# Substitutions in a minibinder against GspN

The target is general secretion pathway protein GspN from Burkholderiales.

Target sequence: MSGPLDLQLAEAEVLSLHAEGADWWLRLSTAWVRPGPQAPEGGWTHPLRLRLQQAQRLDPASSRPLPPGNGDWLGRLREARLGRPAAAAGGWRWQASLPLPGHVAGPLRLELDFAHGSVLHLHLAGLDCDWAGEAGLRPAWQC

Starting binder sequence: MSEADEAIELAYNAIRAYYEKHGPDADEEKLYSLSIFIFGFRKNGRDGASLDVFEAYIRAFIEKSQ

All structures and binding effects described here were predicted by computation, and none was measured.

## 1. Y12→H / S35→D / I36→L

In binder helix 1, Y12 hydrogen-bonded to target E13 and packed against target L74 and G75. In helix 2, S35 hydrogen-bonded to target S29, while I36 lay against target S29, T30 and R138.

The variant ranked far worse than the starting design, which remained the running best. Both hydrogen bonds survived and L36 kept the isoleucine's partners, but H12 lost target G75, and D35 brought a negative charge close to target E13. That repulsion was a plausible cost, although it was not tested alone.

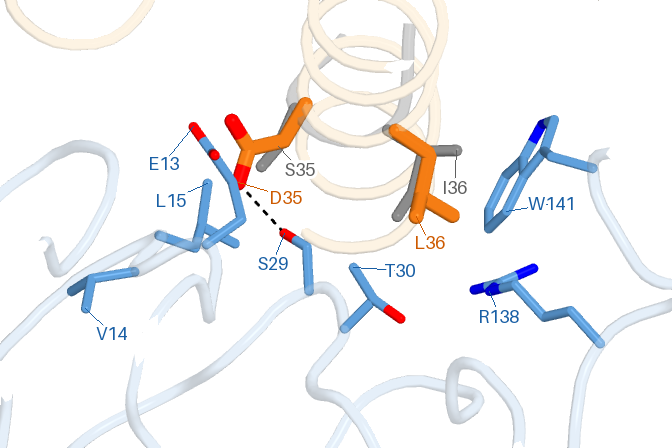
I36→L and S35→D near target E13, S29, T30 and R138, with old side chains in gray, new ones in orange and target residues in blue. Throughout, dashed lines are the polar contacts of just the one model drawn; the text goes by what most predictions agree on, which may be fewer bonds.

## 2. F39→R

Binder F39, in helix 2, rested on target E13, T30 and W44.

Predicted binding was about the same, and the substitution was not kept. R39 retained those partners, forming a salt bridge with target E13 and a hydrogen bond to the backbone of target E11, while binder K43 lost its packing on target W44. The polar gains may have been offset by the cost of stripping water from a charged group.

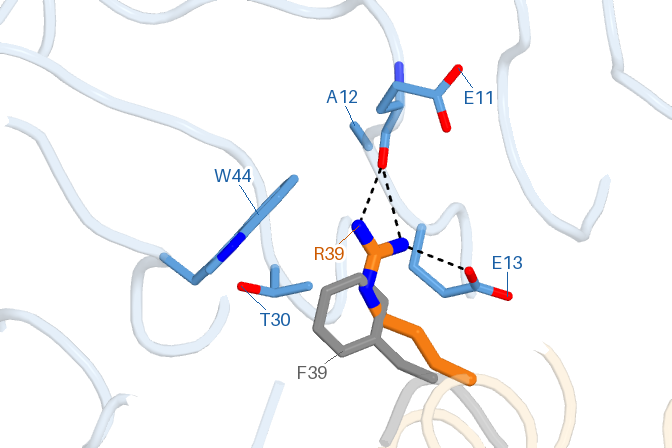
F39→R beside target E11, E13, T30 and W44.

## 3. L31→I

L31, in binder helix 2, packed against target L15.

The isoleucine variant was a poorer predicted binder and was set aside. I31 still touched target L15, but binder R16 lost its packing on target L74. Isoleucine branches closer to the backbone than leucine does, which may have altered how the helices sat on the target.

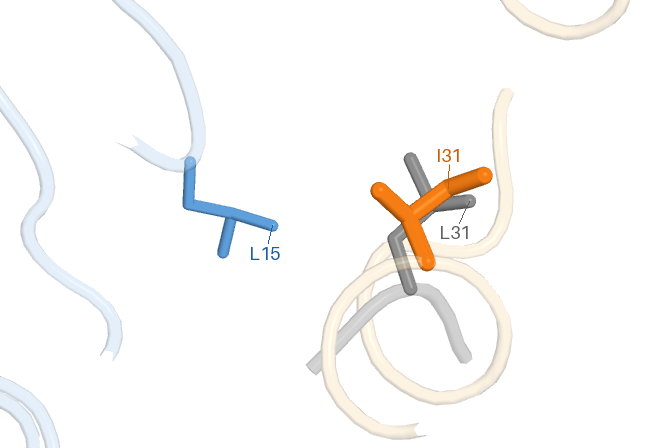
L31→I next to target L15.

## 4. I36→F / A60→S

Binder I36 contacted target S29, T30 and R138, whereas A60, in helix 3, had no lasting contact with the target.

The calculation favored this variant, and it became the running best. F36 kept target T30 and R138 and exchanged S29 for W141. Binder Y19 gained a hydrogen bond to target S16, and binder Y32 gained packing on target R27 and L28. Since S60 stayed off the interface, the broad aromatic ring was the likelier contributor, though the pair was not separated.

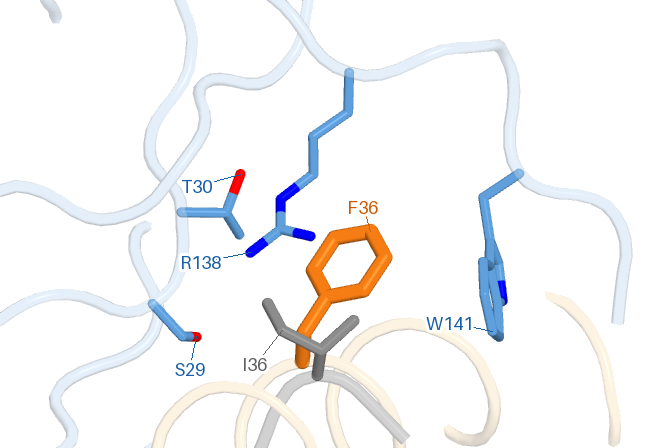
I36→F among target S29, T30, R138 and W141.

## 5. S35→L

In the running best, binder S35 packed on target L15 and hydrogen-bonded to target S29.

With leucine there, the design was predicted to bind far more weakly, so serine stayed. L35 pressed against target E13, L15 and S29 but had no hydroxyl to offer. Although the backbone of binder Y32 now bonded to target S29, binder I15 lost target L15 and binder Y19 lost its bond to target S16. The site appeared to suit a small polar side chain.

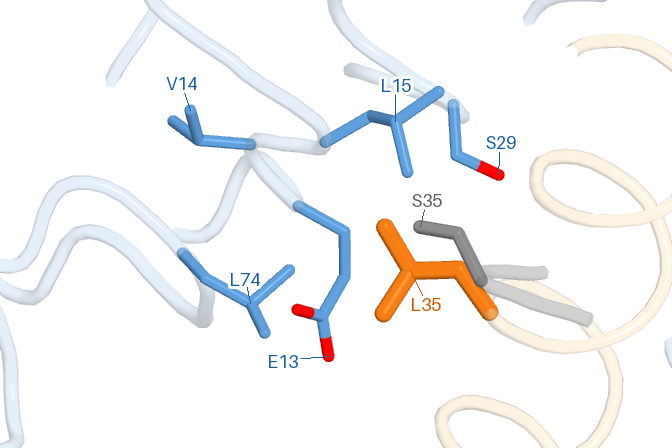
S35→L beside target E13, L15 and S29.

## 6. Y32→E / F36→I / F39→M

These aromatic residues lined binder helix 2. Y32 covered target L15, R27, L28, S29, P47 and A132; F36 met target T30, R138 and W141; and F39 met target E13, T30 and W44.

The variant ranked worse and was dropped. E32 formed a salt bridge with target R27 but otherwise packed only on L15 and P47. I36 traded target W141 for S29, and M39 traded target E13 for W141. The new charge pair probably could not repay the loss of so much aromatic surface.

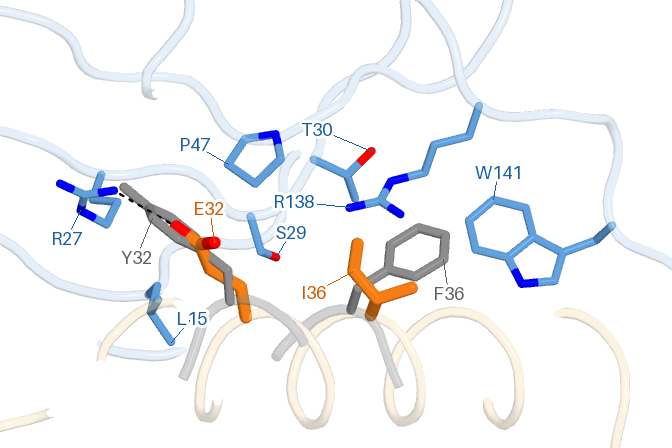
Y32→E and F36→I with target L15, R27, T30, P47, R138 and W141.

## 7. R16→G / L31→F

R16, in binder helix 1, made a salt bridge with target D72 and packed on target L74. Binder L31 touched target L15.

This pair was strongly disfavored by the calculation and was not kept. No reliable binding arrangement emerged, so new contacts could not be assigned. Glycine removed the charged side chain and tends to destabilize helices, while phenylalanine may have been too bulky at position 31.

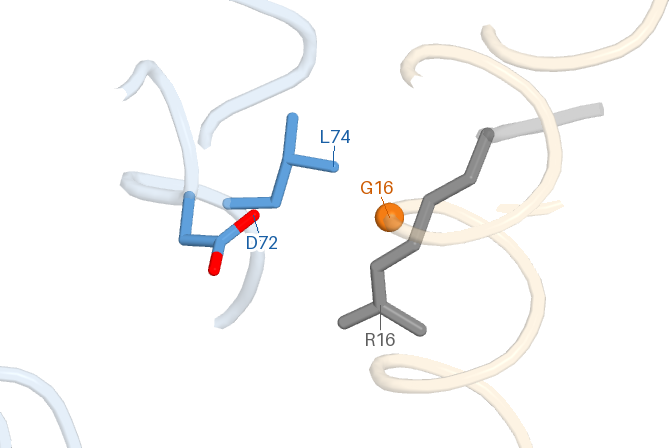
R16→G with target D72 and L74.

## 8. R42→Y / K43→P

Late in binder helix 2, R42 formed a salt bridge with target E13 and lay against the like-charged target R76. Binder K43 packed on target W44.

The variant ranked far below the running best, and the model could not place it on the target with confidence. Tyrosine cannot form the salt bridge, and proline lacks the backbone NH that a helix uses for hydrogen bonding. Either could have been responsible, and neither was retained.

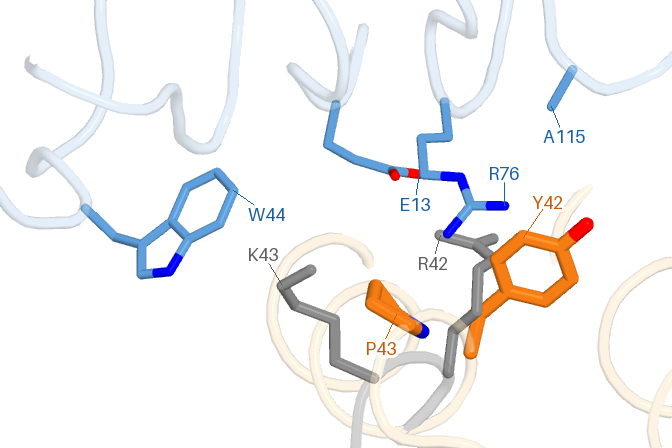
R42→Y and K43→P with target E13, W44 and R76.

## 9. Y12→F / S35→N

Binder Y12 hydrogen-bonded to target E13 and packed on target L74 and G75, while binder S35 sat against target L15 and bonded to target S29.

The result was a much poorer predicted binder, leaving the running best unchanged. Without a hydroxyl, F12 kept target L74 and G75 but lost E13. N35 bonded to target S29 and to the backbone of target L15, yet binder Y19 lost its bond to target S16. The missing hydroxyl, extra bulk at position 35, or both may have mattered.

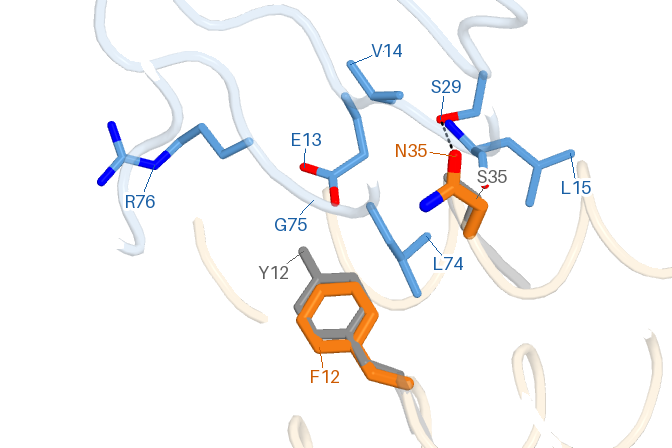
S35→N and Y12→F near target E13, L15, S29, L74 and G75.

## 10. E28→L

E28, in the loop before binder helix 2, made a salt bridge with target R27.

The ranking was essentially unchanged, and glutamate stayed. L28 packed against target R27 instead, which suggested that the salt bridge contributed little or that nonpolar contact could replace it.

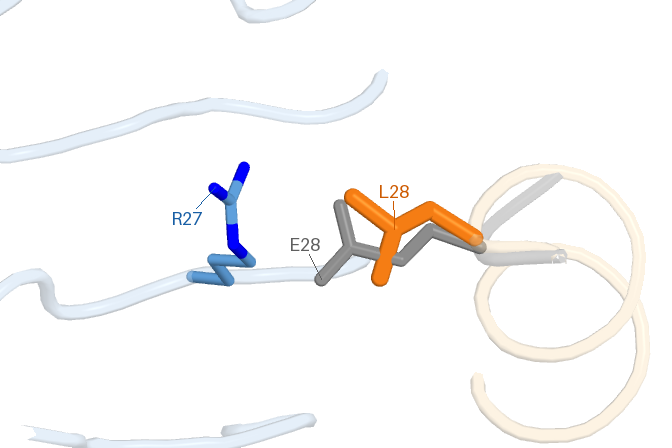
E28→L beside target R27.

## 11. R16→F / E28→Y

Both binder residues formed salt bridges, R16 with target D72 and E28 with target R27. R16 also packed on target L74.

The variant was predicted to bind far worse and was discarded. Y28 packed on target L15 and R27, but F16 only grazed target L74, and binder I15 lost that leucine too. Because variant 10 had tolerated losing the charge at position 28, removal of R16 was the more likely cause.

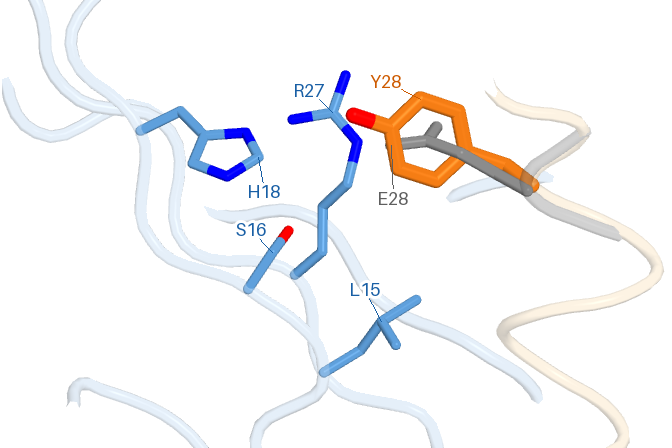
E28→Y near target L15, S16, H18 and R27.

## 12. F36→L / N44→T

Binder F36 lay on target T30, R138 and W141. N44, at the end of binder helix 2, touched target C143.

The calculation disfavored the pair, and it was not adopted. L36 exchanged target W141 for S29, T44 merely brushed target W141, and binder Y32 and S35 lost some packing. Leucine may have filled the site less well than the ring, though threonine could have shared the cost.

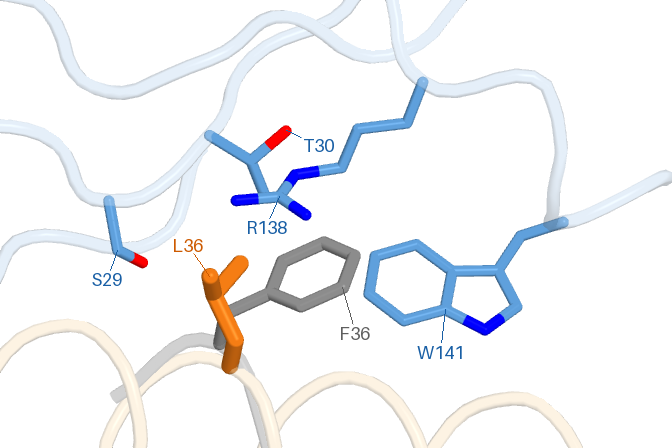
F36→L among target S29, T30, R138 and W141.

## 13. F41→S / G45→S

F41, in binder helix 2, made only glancing contact with target C143. G45, in the following loop, had no persistent target contact.

This variant ranked far worse, so the running best stood. Neither serine engaged the target, while binder Y19, Y32 and S35 lost interactions. Direct contacts at the substituted sites did not explain the result. F41 may have supported the binder's core, or glycine may have allowed a turn that serine strained.

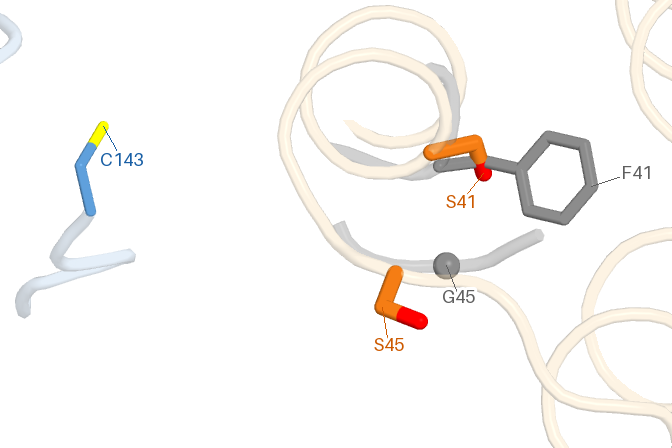
F41→S and G45→S with target C143.

## 14. S35→L / F37→W

Binder S35 contacted target L15 and S29, while F37, also in helix 2, made no sustained contact with the target.

Predicted binding was weaker, and both substitutions were dropped. W37 reached target W141, but L35 again gave up the side-chain hydrogen bond to target S29, and binder I15 and Y19 lost the same interactions as in variant 5. The added aromatic contact apparently did not make up for replacing the serine.

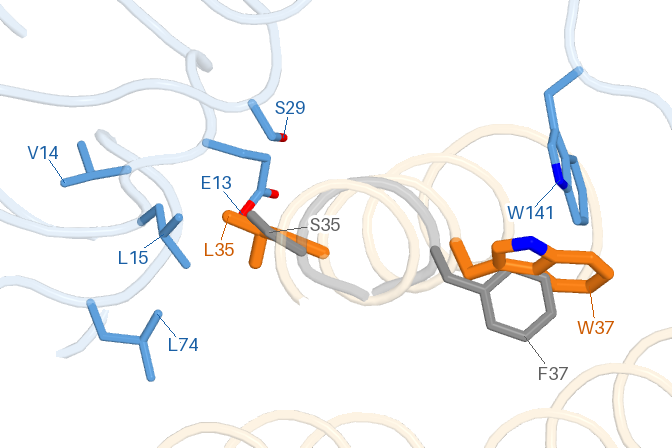
S35→L and F37→W with target E13, L15, S29 and W141.

## 15. G40→L

G40, within binder helix 2, lay at the edge of contact with target W141 and C143.

The leucine variant was predicted to bind more tightly and became the running best. L40 packed on target Q142 and C143, and binder F36 also gained Q142. Leucine probably filled empty space against the end of the target chain, and its greater helix propensity may have helped as well.

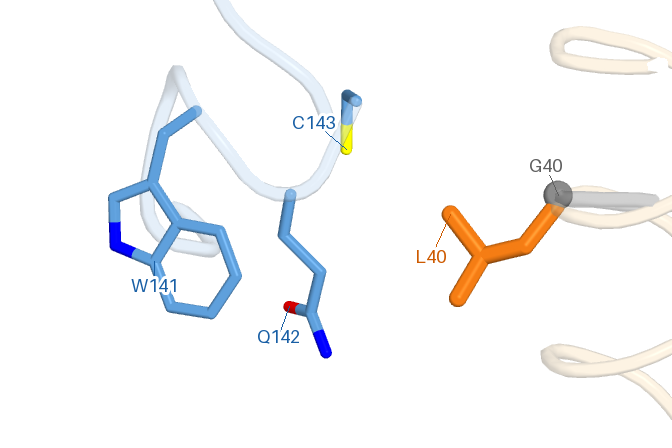
G40→L beside target W141, Q142 and C143.

## 16. E28→D / K43→R / G48→P

Binder E28 packed against target R27 and formed a salt bridge with it, and binder K43 rested on target W44. G48, at the start of helix 3, had no regular target contact.

The variant ranked better and took over as the running best. R43 stayed on target W44, while D28 and P48 made no steady contact. Binder D27 now supplied the salt bridge to target R27, binder D25 packed on target H18, and binder Y19 shifted its hydrogen bond from target S16 to the backbone of target L15. A better-seated loop or a proline-stiffened helix start could have helped, but no substitution was isolated.

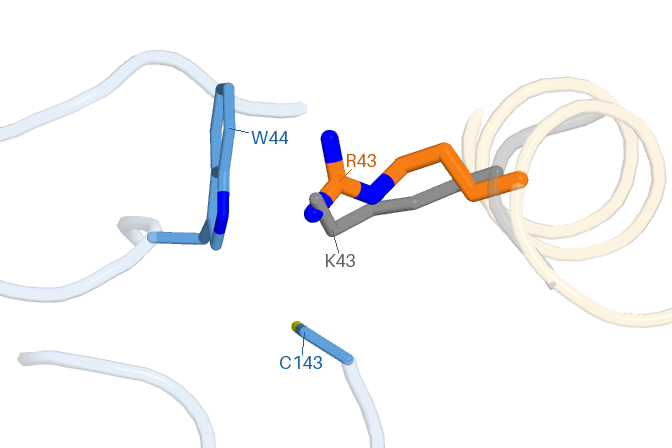
K43→R near target W44 and C143.

## 17. Y32→D / F36→R

Binder Y32 now packed on target L15 and P47, and binder F36 on target T30, R138, Q142 and C143.

These substitutions gave a far poorer predicted binder and were not carried forward. D32 paired with target R27 but lost L15, and binder D27 lost its own salt bridge. R36 hydrogen-bonded to target T30 but lost Q142 and C143 and placed a positive charge beside target R138. Reduced packing and charge repulsion probably both contributed.

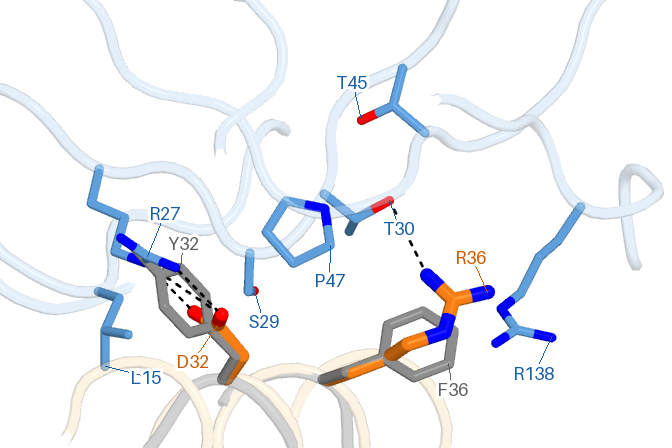
F36→R and Y32→D among target L15, R27, T30, P47 and R138.

## 18. E29→D

E29, early in binder helix 2, did not consistently touch the target.

The variant ranked about level with the running best and was not kept. D29 likewise stayed clear of the target, so shortening the side chain while preserving its charge probably altered little.

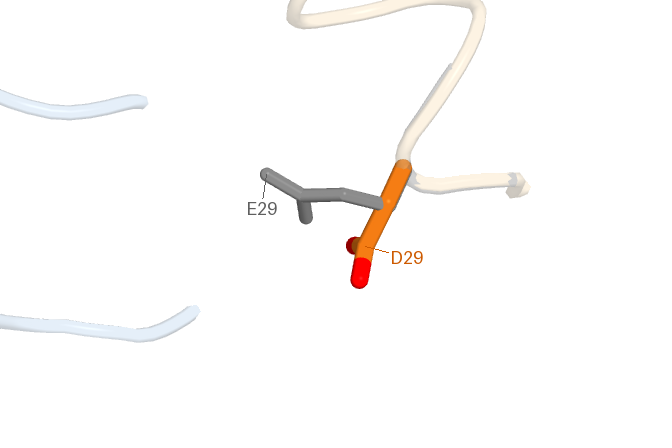
E29→D, with no target residue close enough to be drawn.

## 19. Y32→S / F36→L / N44→S

Binder Y32 rested on target L15 and P47, binder F36 spanned target T30, R138, Q142 and C143, and binder N44 lightly touched the last two.

The variant was predicted to bind worse, and the running best was retained. S32 only skimmed the target, L36 kept just target T30 and R138, and S44 lost contact. Binder I15, L31 and S35 all lost their packing on target L15, suggesting that smaller side chains loosened the surrounding interface.

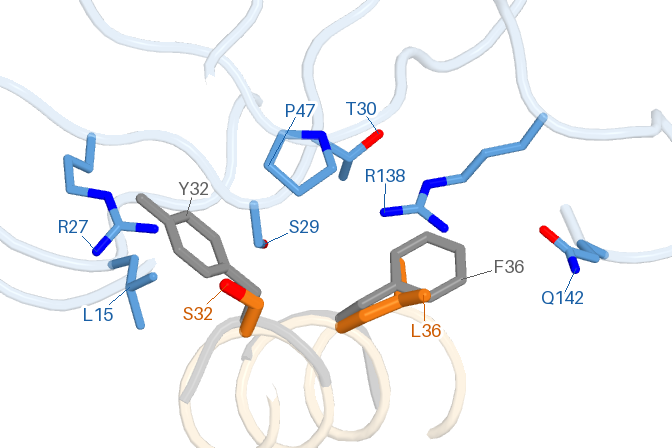
F36→L and Y32→S with target L15, T30, P47, R138 and Q142.

## The final design

Variant 16 was the best overall. It carried E28→D / I36→F / G40→L / K43→R / G48→P / A60→S, ranked far better than the starting design and had a confidently predicted interface.

Final binder sequence: MSEADEAIELAYNAIRAYYEKHGPDADDEKLYSLSFFIFLFRRNGRDPASLDVFEAYIRSFIEKSQ

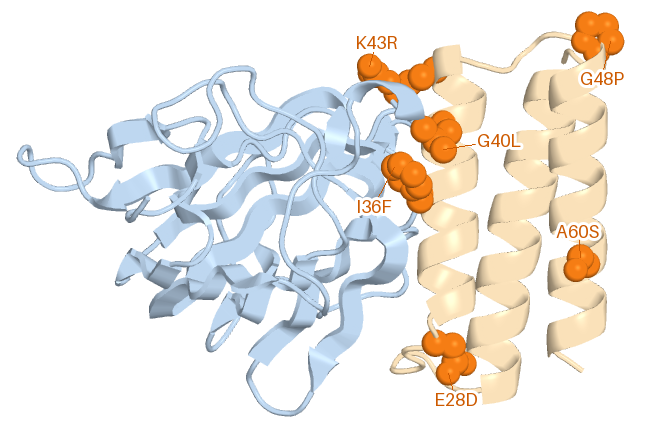
The final complex, with the target in pale blue, the binder in pale orange and side chains that differ from the start as orange spheres.

## What the predictions favored

The predictions favored nonpolar packing along binder helix 2: leucine at 31 against target L15, tyrosine at 32 across target L15 and P47, phenylalanine at 36 over target T30 and R138, and leucine at 40 against target Q142 and C143. Position 39 accepted phenylalanine or arginine, and R43 rested on target W44.

The preferred polar residues were a small serine at binder position 35 bonding to target S29, Y12 and R42 engaging target E13, and R16 pairing with target D72. Only the serine was tested alone. Binder positions 28 and 29 were more tolerant.

Changes to avoid, by these calculations, were larger residues at binder position 35, isoleucine at 31, and smaller or charged replacements for the rings at 32 and 36. Variants that put like charges beside target E13 or R138 through substitutions at 35 or 36, introduced proline at 43, or replaced F41 and G45 together were also disfavored.